The starting design is a 121-residue nanobody, modeled against a largely helical surface of an HTH cro/C1-type domain-containing protein from Anaeromassilibacillus. The structures here are computed, so every effect on binding is a prediction rather than a measurement.

Target sequence: MKDKVTRDLLRMCQNFRRLRRERGISLEELSKNTLVEESLLQCLEADDVPDAFDVEQFCRMCEYFQIRPSEAFQEPKEANSDRNG

Starting nanobody: QVQLVESGGGLVQAGGSLRLSCAASGFTFPVWRMEWYRQAPGKEREGVASIGILGHGTRYADSVKGRFTISRDNAKNTVYLQMNSLKPEDTAVYYCNVLVVEDGAGAEDYWGQGTQVTVSA

The two are predicted to dock like this:
């Protein structure tokens, strides 16, 4: 069984990816608006949280998407779109 | 209830070893950064070591590098400081510090009560 931190980080990645794709935001646009390097965002999209991704970047992602930290860690809702995002 | 419980301090002779623990409980969200600080009498509190959310990304003060090792166990939500080759200069109250993100407050630091480490000559 995965520990809680690993599970929460996986949920975080899934939720950020869903929000980005649902809103039609490119990784470049997301990077510019959150000041998170695009290479780090690519890791998150692949469910990989690198050491360089820190709490300040997490907070900027939440602010950009207009969600609370608790929403970033919620079990992901099934995406409403089966289309390419 | 949010709690930080530090343990492992005590009196040890120079050259000896101690292992400090700090168990974090009562937090709903992941604890991002875990750190150890220390404060000797009459001095400012100084950073000793830090570790990132997945147990990587370690950093150390120059004065302890090579002698101290920080680690964390996310299943227990606990951070450790293995202190080897202890010197009288390491005598201080050691504090754990954890960084948690909370709704409505952003990133918040929480501090333990401290544990005394005394290294005799």

Numbering runs sequentially along each chain, without an antibody scheme, and residues belong to the binder unless marked as the target's.

In CDR1, Trp32 lies against target Met12, Phe53, Asp54, Val55 and Phe58, while Arg33 forms salt bridges with target Asp54 and Glu56. Phe29 and Pro30 both meet target Phe73. CDR2 sets Ile53 and Leu54 on a hydrophobic patch made of target Val5, Leu9 and Val49. From CDR3, Leu99 and Val101 touch target Val55, and Asp103 reaches target Arg68 and Ser70. Each candidate is compared with the reference, the best design so far, beginning with this one.

## Candidate 1

If threonine 28 is changed to serine and leucine 99 to valine, predicted binding goes up. Position 28 in CDR1 hydrogen-bonds to target Lys4 through its backbone, so the bond survives the loss of a methyl group. In CDR3, the shorter Val99 still rests on target Val55. These unchanged contacts do not explain the gain. Both mutations carry forward into the new reference.

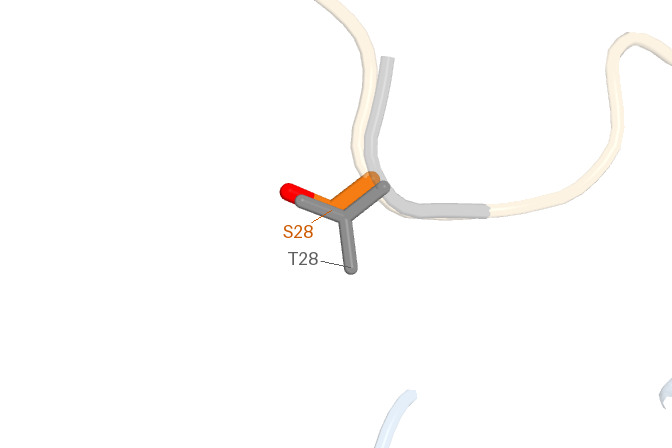
Threonine 28 to serine, with the old side chain gray and the new one orange; target residues, blue in other close-ups, are too distant to appear. These views use one predicted model apiece and draw its polar contacts as dashes; the text follows the consensus of the predictions, so the two can differ.

## Candidate 2

For leucine 54 to tyrosine with aspartate 103 to glutamate, the predicted effect on binding is strongly unfavorable. In the reference, Leu54 touches target Leu9, and Asp103 lies against target Arg68 while hydrogen-bonding to target Ser70. The candidate cannot be placed reliably on the target, so its contacts are unknown. Both replacements are larger and may fit poorly, but that is an inference.

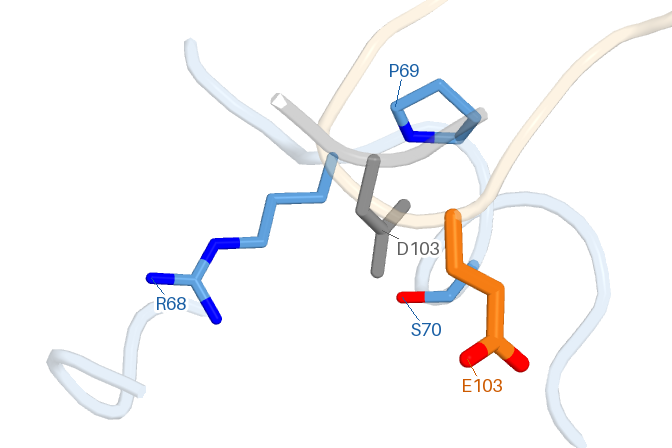
Aspartate 103 to glutamate, overlaid on the reference pose beside target Arg68, Pro69 and Ser70.

## Candidate 3

With proline 30 to phenylalanine and alanine 107 to glycine, the interface is expected to become much weaker. Phe30 keeps proline's contacts with target Asp8 and Phe73 and adds target Val5, while position 107 in CDR3 still only grazes target Val55 and Cys59. Elsewhere, Trp32 loses target Met12 and Val101 loses target Cys59. A contact gained in one place can evidently come with losses in others, perhaps because the loops shift.

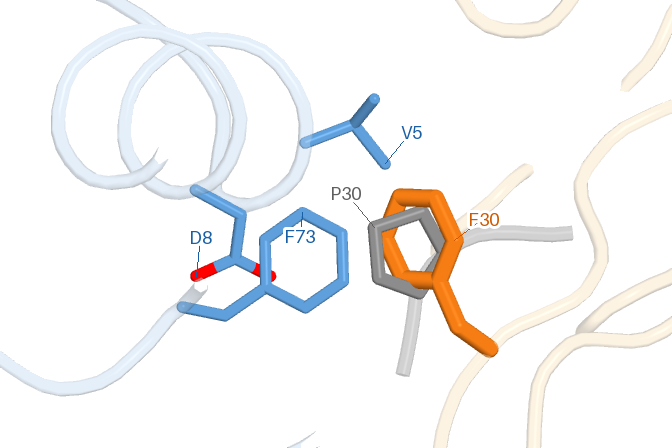
Proline 30 to phenylalanine, with target Val5, Asp8 and Phe73.

## Candidate 4

I'd call serine 28 to glycine with phenylalanine 29 to methionine a predicted winner for binding, by a wide margin. Gly28 needs no side chain to keep the backbone hydrogen bond to target Lys4. Met29 retains the ring's contacts with target Ser70 and Phe73 and also reaches target Pro69.

Flexible methionine may follow this surface better than a rigid ring, and glycine may help CDR1 settle, though their contributions cannot be separated. This candidate becomes the reference.

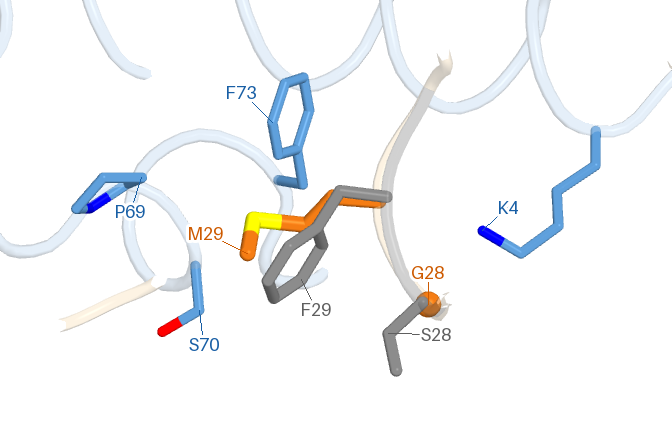
Serine 28 to glycine and phenylalanine 29 to methionine, with target Lys4, Pro69, Ser70 and Phe73.

## Candidate 5

With glycine 28 to lysine and aspartate 103 to glutamate in place, the nanobody is predicted to bind far worse. Lys28 loses the backbone hydrogen bond and only brushes target Lys4, which is also positively charged. Glu103 keeps a hydrogen bond to target Ser70 but loses the one to that residue's backbone, along with the salt bridge to target Arg68. Preserving charge does not guarantee preserving geometry. Farther away, Arg33 loses its salt bridges and Val99 leaves target Val55.

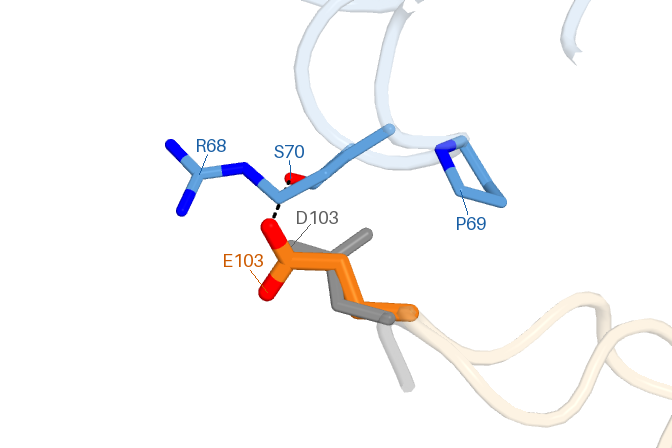
Aspartate 103 to glutamate, with target Arg68, Pro69 and Ser70.

## Candidate 6

Mutating leucine 54 to tyrosine and aspartate 103 to tyrosine greatly weakens predicted binding. No dependable bound arrangement emerges, leaving only the old contacts to reason from. Tyrosine lacks the charge that pairs Asp103 with target Arg68, and its ring may be awkward where Leu54 meets target Leu9 and Val49.

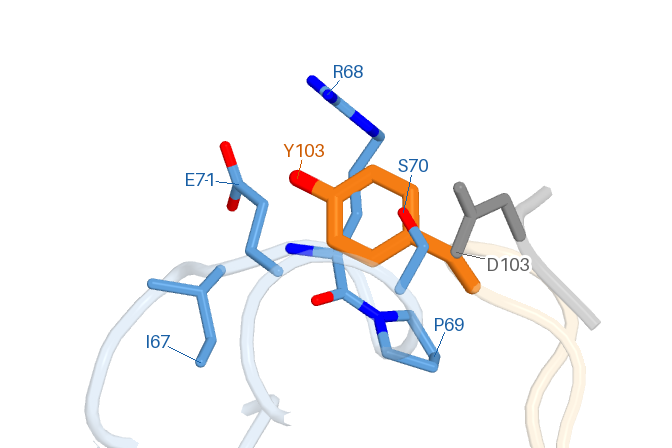
Aspartate 103 to tyrosine, overlaid on the reference pose near target Arg68, Ser70 and their neighbors.

## Candidate 7

If proline 30 is changed to leucine and alanine 107 to leucine, predicted binding goes down. Leu30 keeps target Asp8 and Phe73 and adds target Leu9, while Leu107 rests against target Val55, which alanine only skims. The added contacts do not account for the decline. One possibility is that proline's ring, which restricts the backbone, helps hold CDR1 in a useful shape.

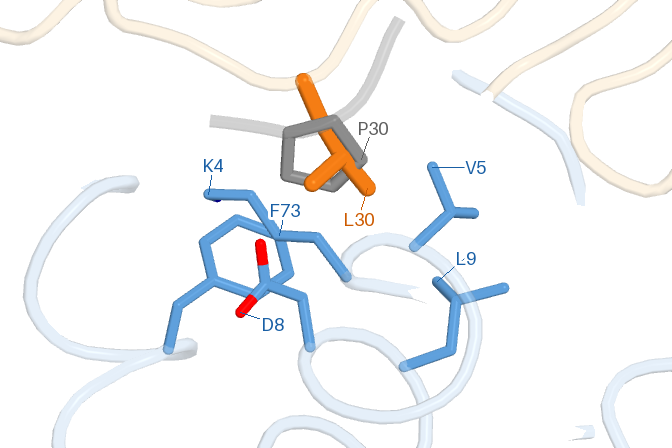
Proline 30 to leucine, with target residues including Asp8, Leu9 and Phe73.

## Candidate 8

For glycine 28 to asparagine with isoleucine 53 to methionine, the computed verdict on binding is strongly unfavorable. Asn28 keeps the backbone bond to target Lys4, and Met53 covers target Val5 and Leu9 as isoleucine does. The visible loss is Arg33's salt bridge to target Asp54. That suggests a shift in seating, although the contacts hardly explain so large a drop.

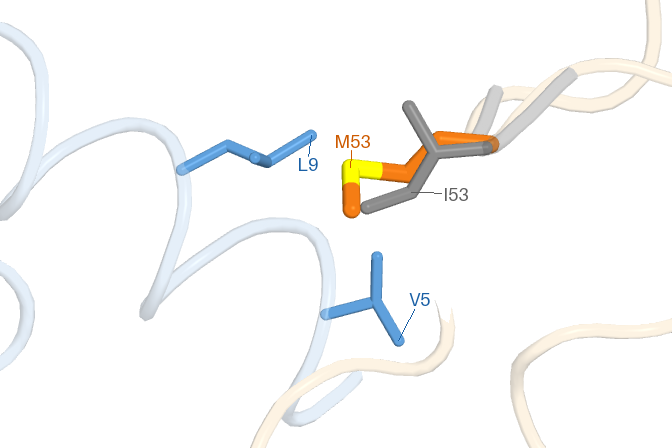
Isoleucine 53 to methionine, with target Val5 and Leu9.

## Candidate 9

Under methionine 29 to phenylalanine and leucine 54 to glycine, the modeled interface becomes much weaker. The restored Phe29 touches target Ser70 but misses target Pro69 and Phe73. Gly54, with no side chain to lay on target Leu9 and Val49, makes no lasting contact. CDR1 and CDR2 both give up hydrophobic packing, a likely source of the loss.

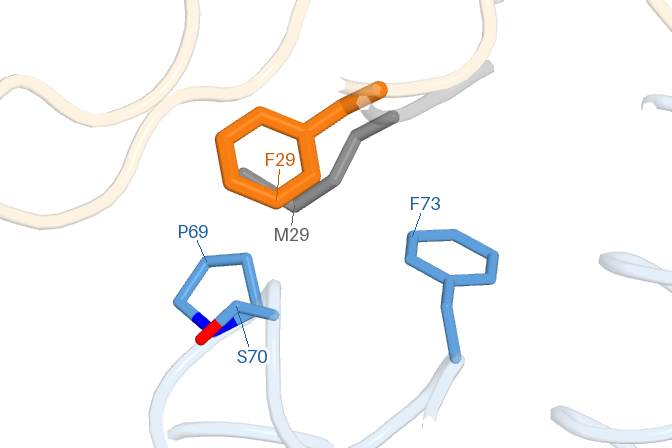
Methionine 29 to phenylalanine, with target Pro69, Ser70 and Phe73.

## Candidate 10

I'd call proline 30 to phenylalanine with alanine 107 to glutamate a predicted loser for binding, by a wide margin. The modeled complex is too uncertain to read contacts from. A bulky ring replaces the proline that sits on target Asp8 and Phe73, and a charge replaces the alanine near the nonpolar target Val55 and Cys59. Either could be costly.

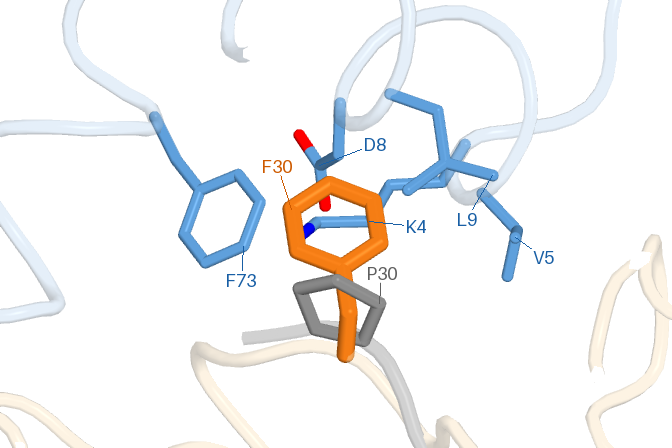
Proline 30 to phenylalanine, overlaid on the reference pose near target Val5, Asp8, Leu9 and Phe73.

## Candidate 11

With proline 30 to phenylalanine and leucine 54 to aspartate in place, the nanobody is expected to bind far worse. Asp54 loses target Val49 and scarcely reaches target Leu9, consistent with a carboxylate preferring water to a hydrophobic patch. Phe30 keeps proline's partners, but neighboring Met29 comes away from target Pro69, Ser70 and Phe73. Closer contact between Ala107 and target Val55 apparently cannot compensate.

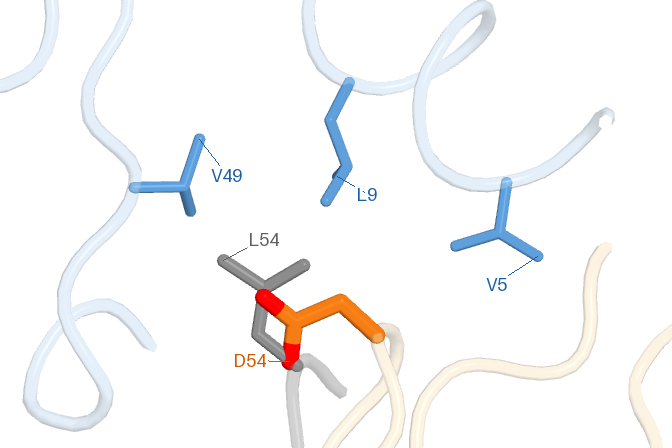
Leucine 54 to aspartate, with target Val5, Leu9 and Val49.

## Candidate 12

Mutating isoleucine 53 to tryptophan and leucine 54 to glycine sharply weakens predicted binding. Trp53 leaves target Val5 and takes over target Leu9 and Val49, while Gly54 holds nothing steadily. Framework Asn74 gains target Asp3, but Arg33 loses its salt bridge to target Glu56. One large ring seems a poor substitute for two branched side chains spread across the patch.

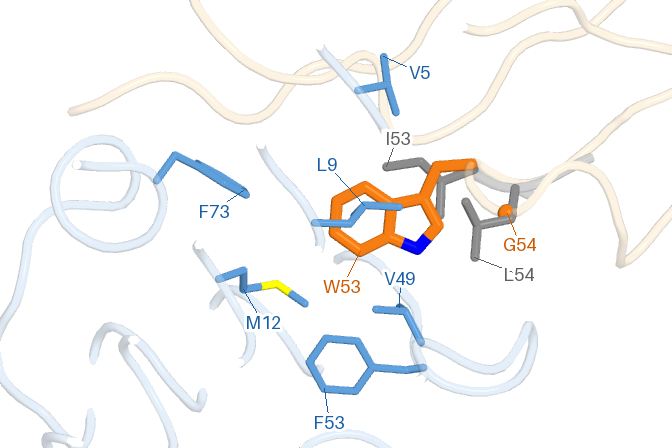
Isoleucine 53 to tryptophan and leucine 54 to glycine, with target residues including Val5, Leu9 and Val49.

## Candidate 13

If isoleucine 53 is changed to threonine and leucine 54 to asparagine, predicted binding falls steeply. The nanobody's position on the target is unresolved. Both replacements are polar, and burying them against target Val5, Leu9 and Val49 would probably cost hydrogen bonds to water that those side chains cannot replace.

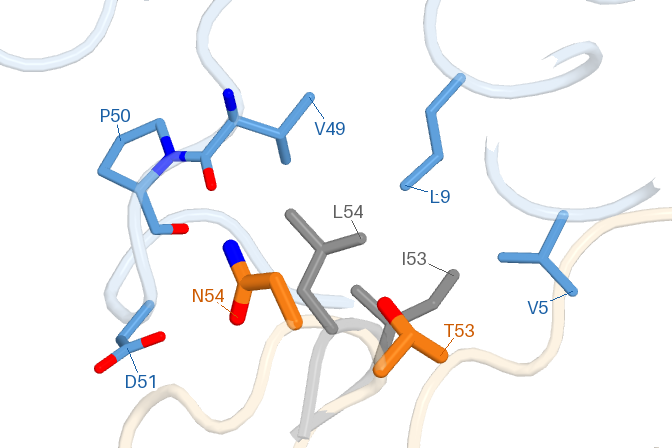
Isoleucine 53 to threonine and leucine 54 to asparagine, overlaid on the reference pose near target Val5, Leu9 and Val49.

## Candidate 14

For methionine 29 to phenylalanine with proline 30 to phenylalanine, the binding prediction is strongly unfavorable. Phe30 still meets target Asp8 and Phe73, but Phe29 maintains none of methionine's contacts. Trp32 gains a hydrogen bond to target Asp54 while losing target Met12, His56 no longer rests on target Asp51, and Val101 leaves target Cys59. Adjacent rings in CDR1 may be unsettling all three loops.

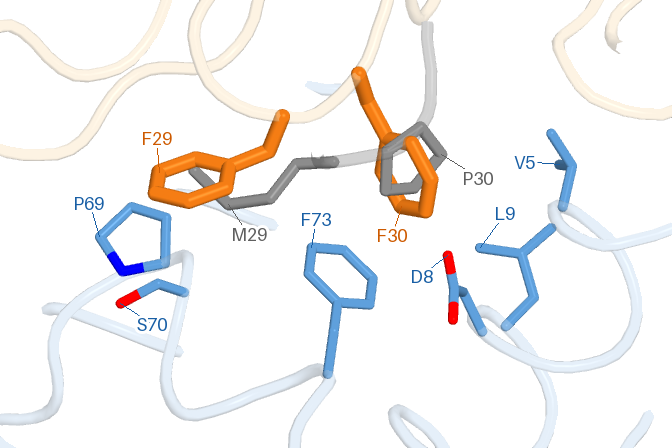
Methionine 29 and proline 30 each to phenylalanine, with target residues including Asp8, Pro69, Ser70 and Phe73.

## Candidate 15

Under proline 30 to isoleucine and aspartate 103 to proline, the interface is predicted to become much weaker. Ile30 keeps target Asp8 and Phe73. Pro103, lacking a carboxylate, forfeits the salt bridge to target Arg68 and the hydrogen bonds to target Ser70, which it now only grazes. Met29 also loses target Pro69, Ser70 and Phe73. Releasing this side of the site probably outweighs a new hydrogen bond from Trp32 to target Asp54.

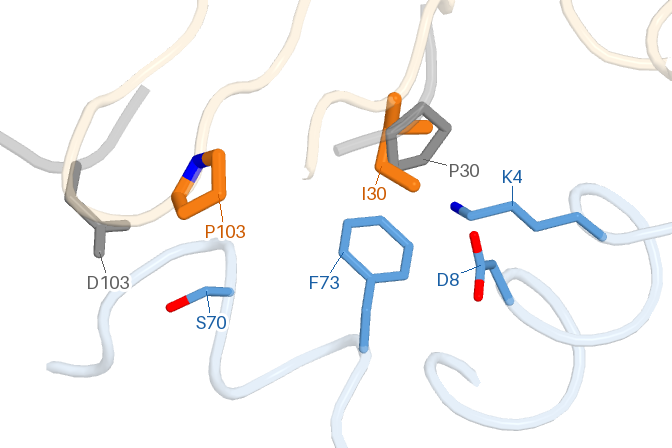
Proline 30 to isoleucine and aspartate 103 to proline, with the reference overlaid on the new pose near target Lys4, Asp8, Ser70 and Phe73.

## Candidate 16

I'd call proline 30 to phenylalanine with valine 101 to phenylalanine a heavy loser in predicted binding. In the reference, Pro30 meets target Asp8 and Phe73, and Val101 nestles against target Phe58, Cys59 and Pro69. Aromatic rings might crowd these spots, but there is no trustworthy structure of the complex to confirm it.

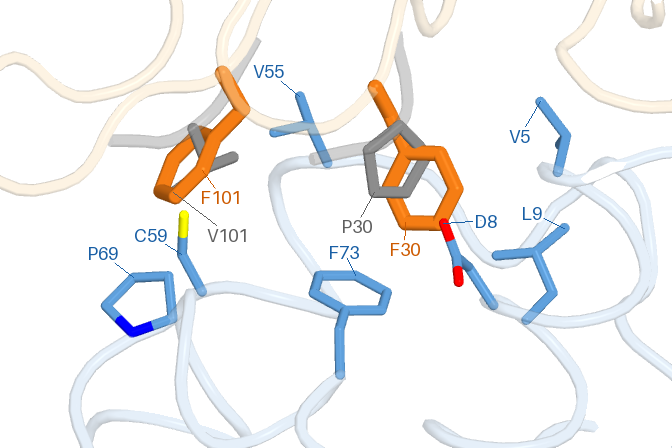
Proline 30 and valine 101 each to phenylalanine, with target residues including Asp8, Cys59, Pro69 and Phe73.

## The final design and what the target favors

The best design is candidate 4, predicted to bind far better than the start, with a confidently modeled interface. Its net mutations are threonine 28 to glycine, phenylalanine 29 to methionine and leucine 99 to valine.

Final sequence: QVQLVESGGGLVQAGGSLRLSCAASGFGMPVWRMEWYRQAPGKEREGVASIGILGHGTRYADSVKGRFTISRDNAKNTVYLQMNSLKPEDTAVYYCNVVVVEDGAGAEDYWGQGTQVTVSA

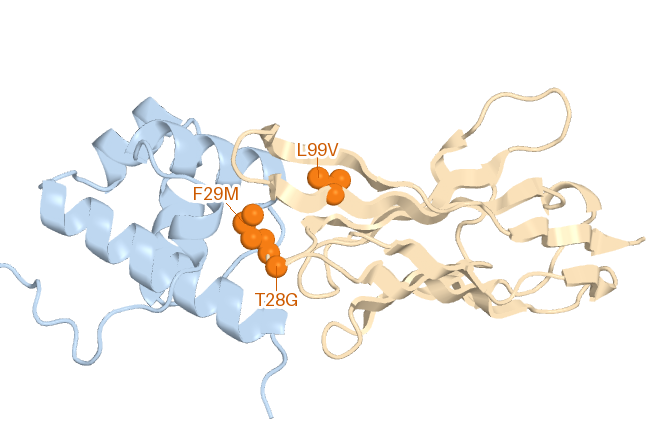
The whole final complex, with the target pale blue, the binder pale orange and side chains that differ from the start as orange spheres.

Every candidate carries two mutations, so preferences at single positions are inferences. In CDR1, the predictions favor a minimal residue at 28 whose backbone reaches target Lys4, a flexible methionine at 29 across target Pro69, Ser70 and Phe73, and proline at 30. They favor branched hydrophobic side chains at 53 and 54 over target Val5, Leu9 and Val49, and compact valines at 99 and 101 against target Val55, Phe58, Cys59 and Pro69. At 103, the short, charged aspartate suits target Arg68 and Ser70.

Trp32 in the hydrophobic center, Arg33 beside target Asp54 and Glu56, and His56 and Gly57 hydrogen-bonding to target Asp51 also carry the modeled interface, although no mutation tests them directly.

The predictions argue against replacing Pro30, putting aromatic rings at 53, 54 or 101, making the CDR2 pair polar or cutting Leu54 back to glycine, and lengthening or removing the acid at 103. Overall, they favor modestly sized side chains that fit their own patch and leave the surrounding packing and salt bridges intact.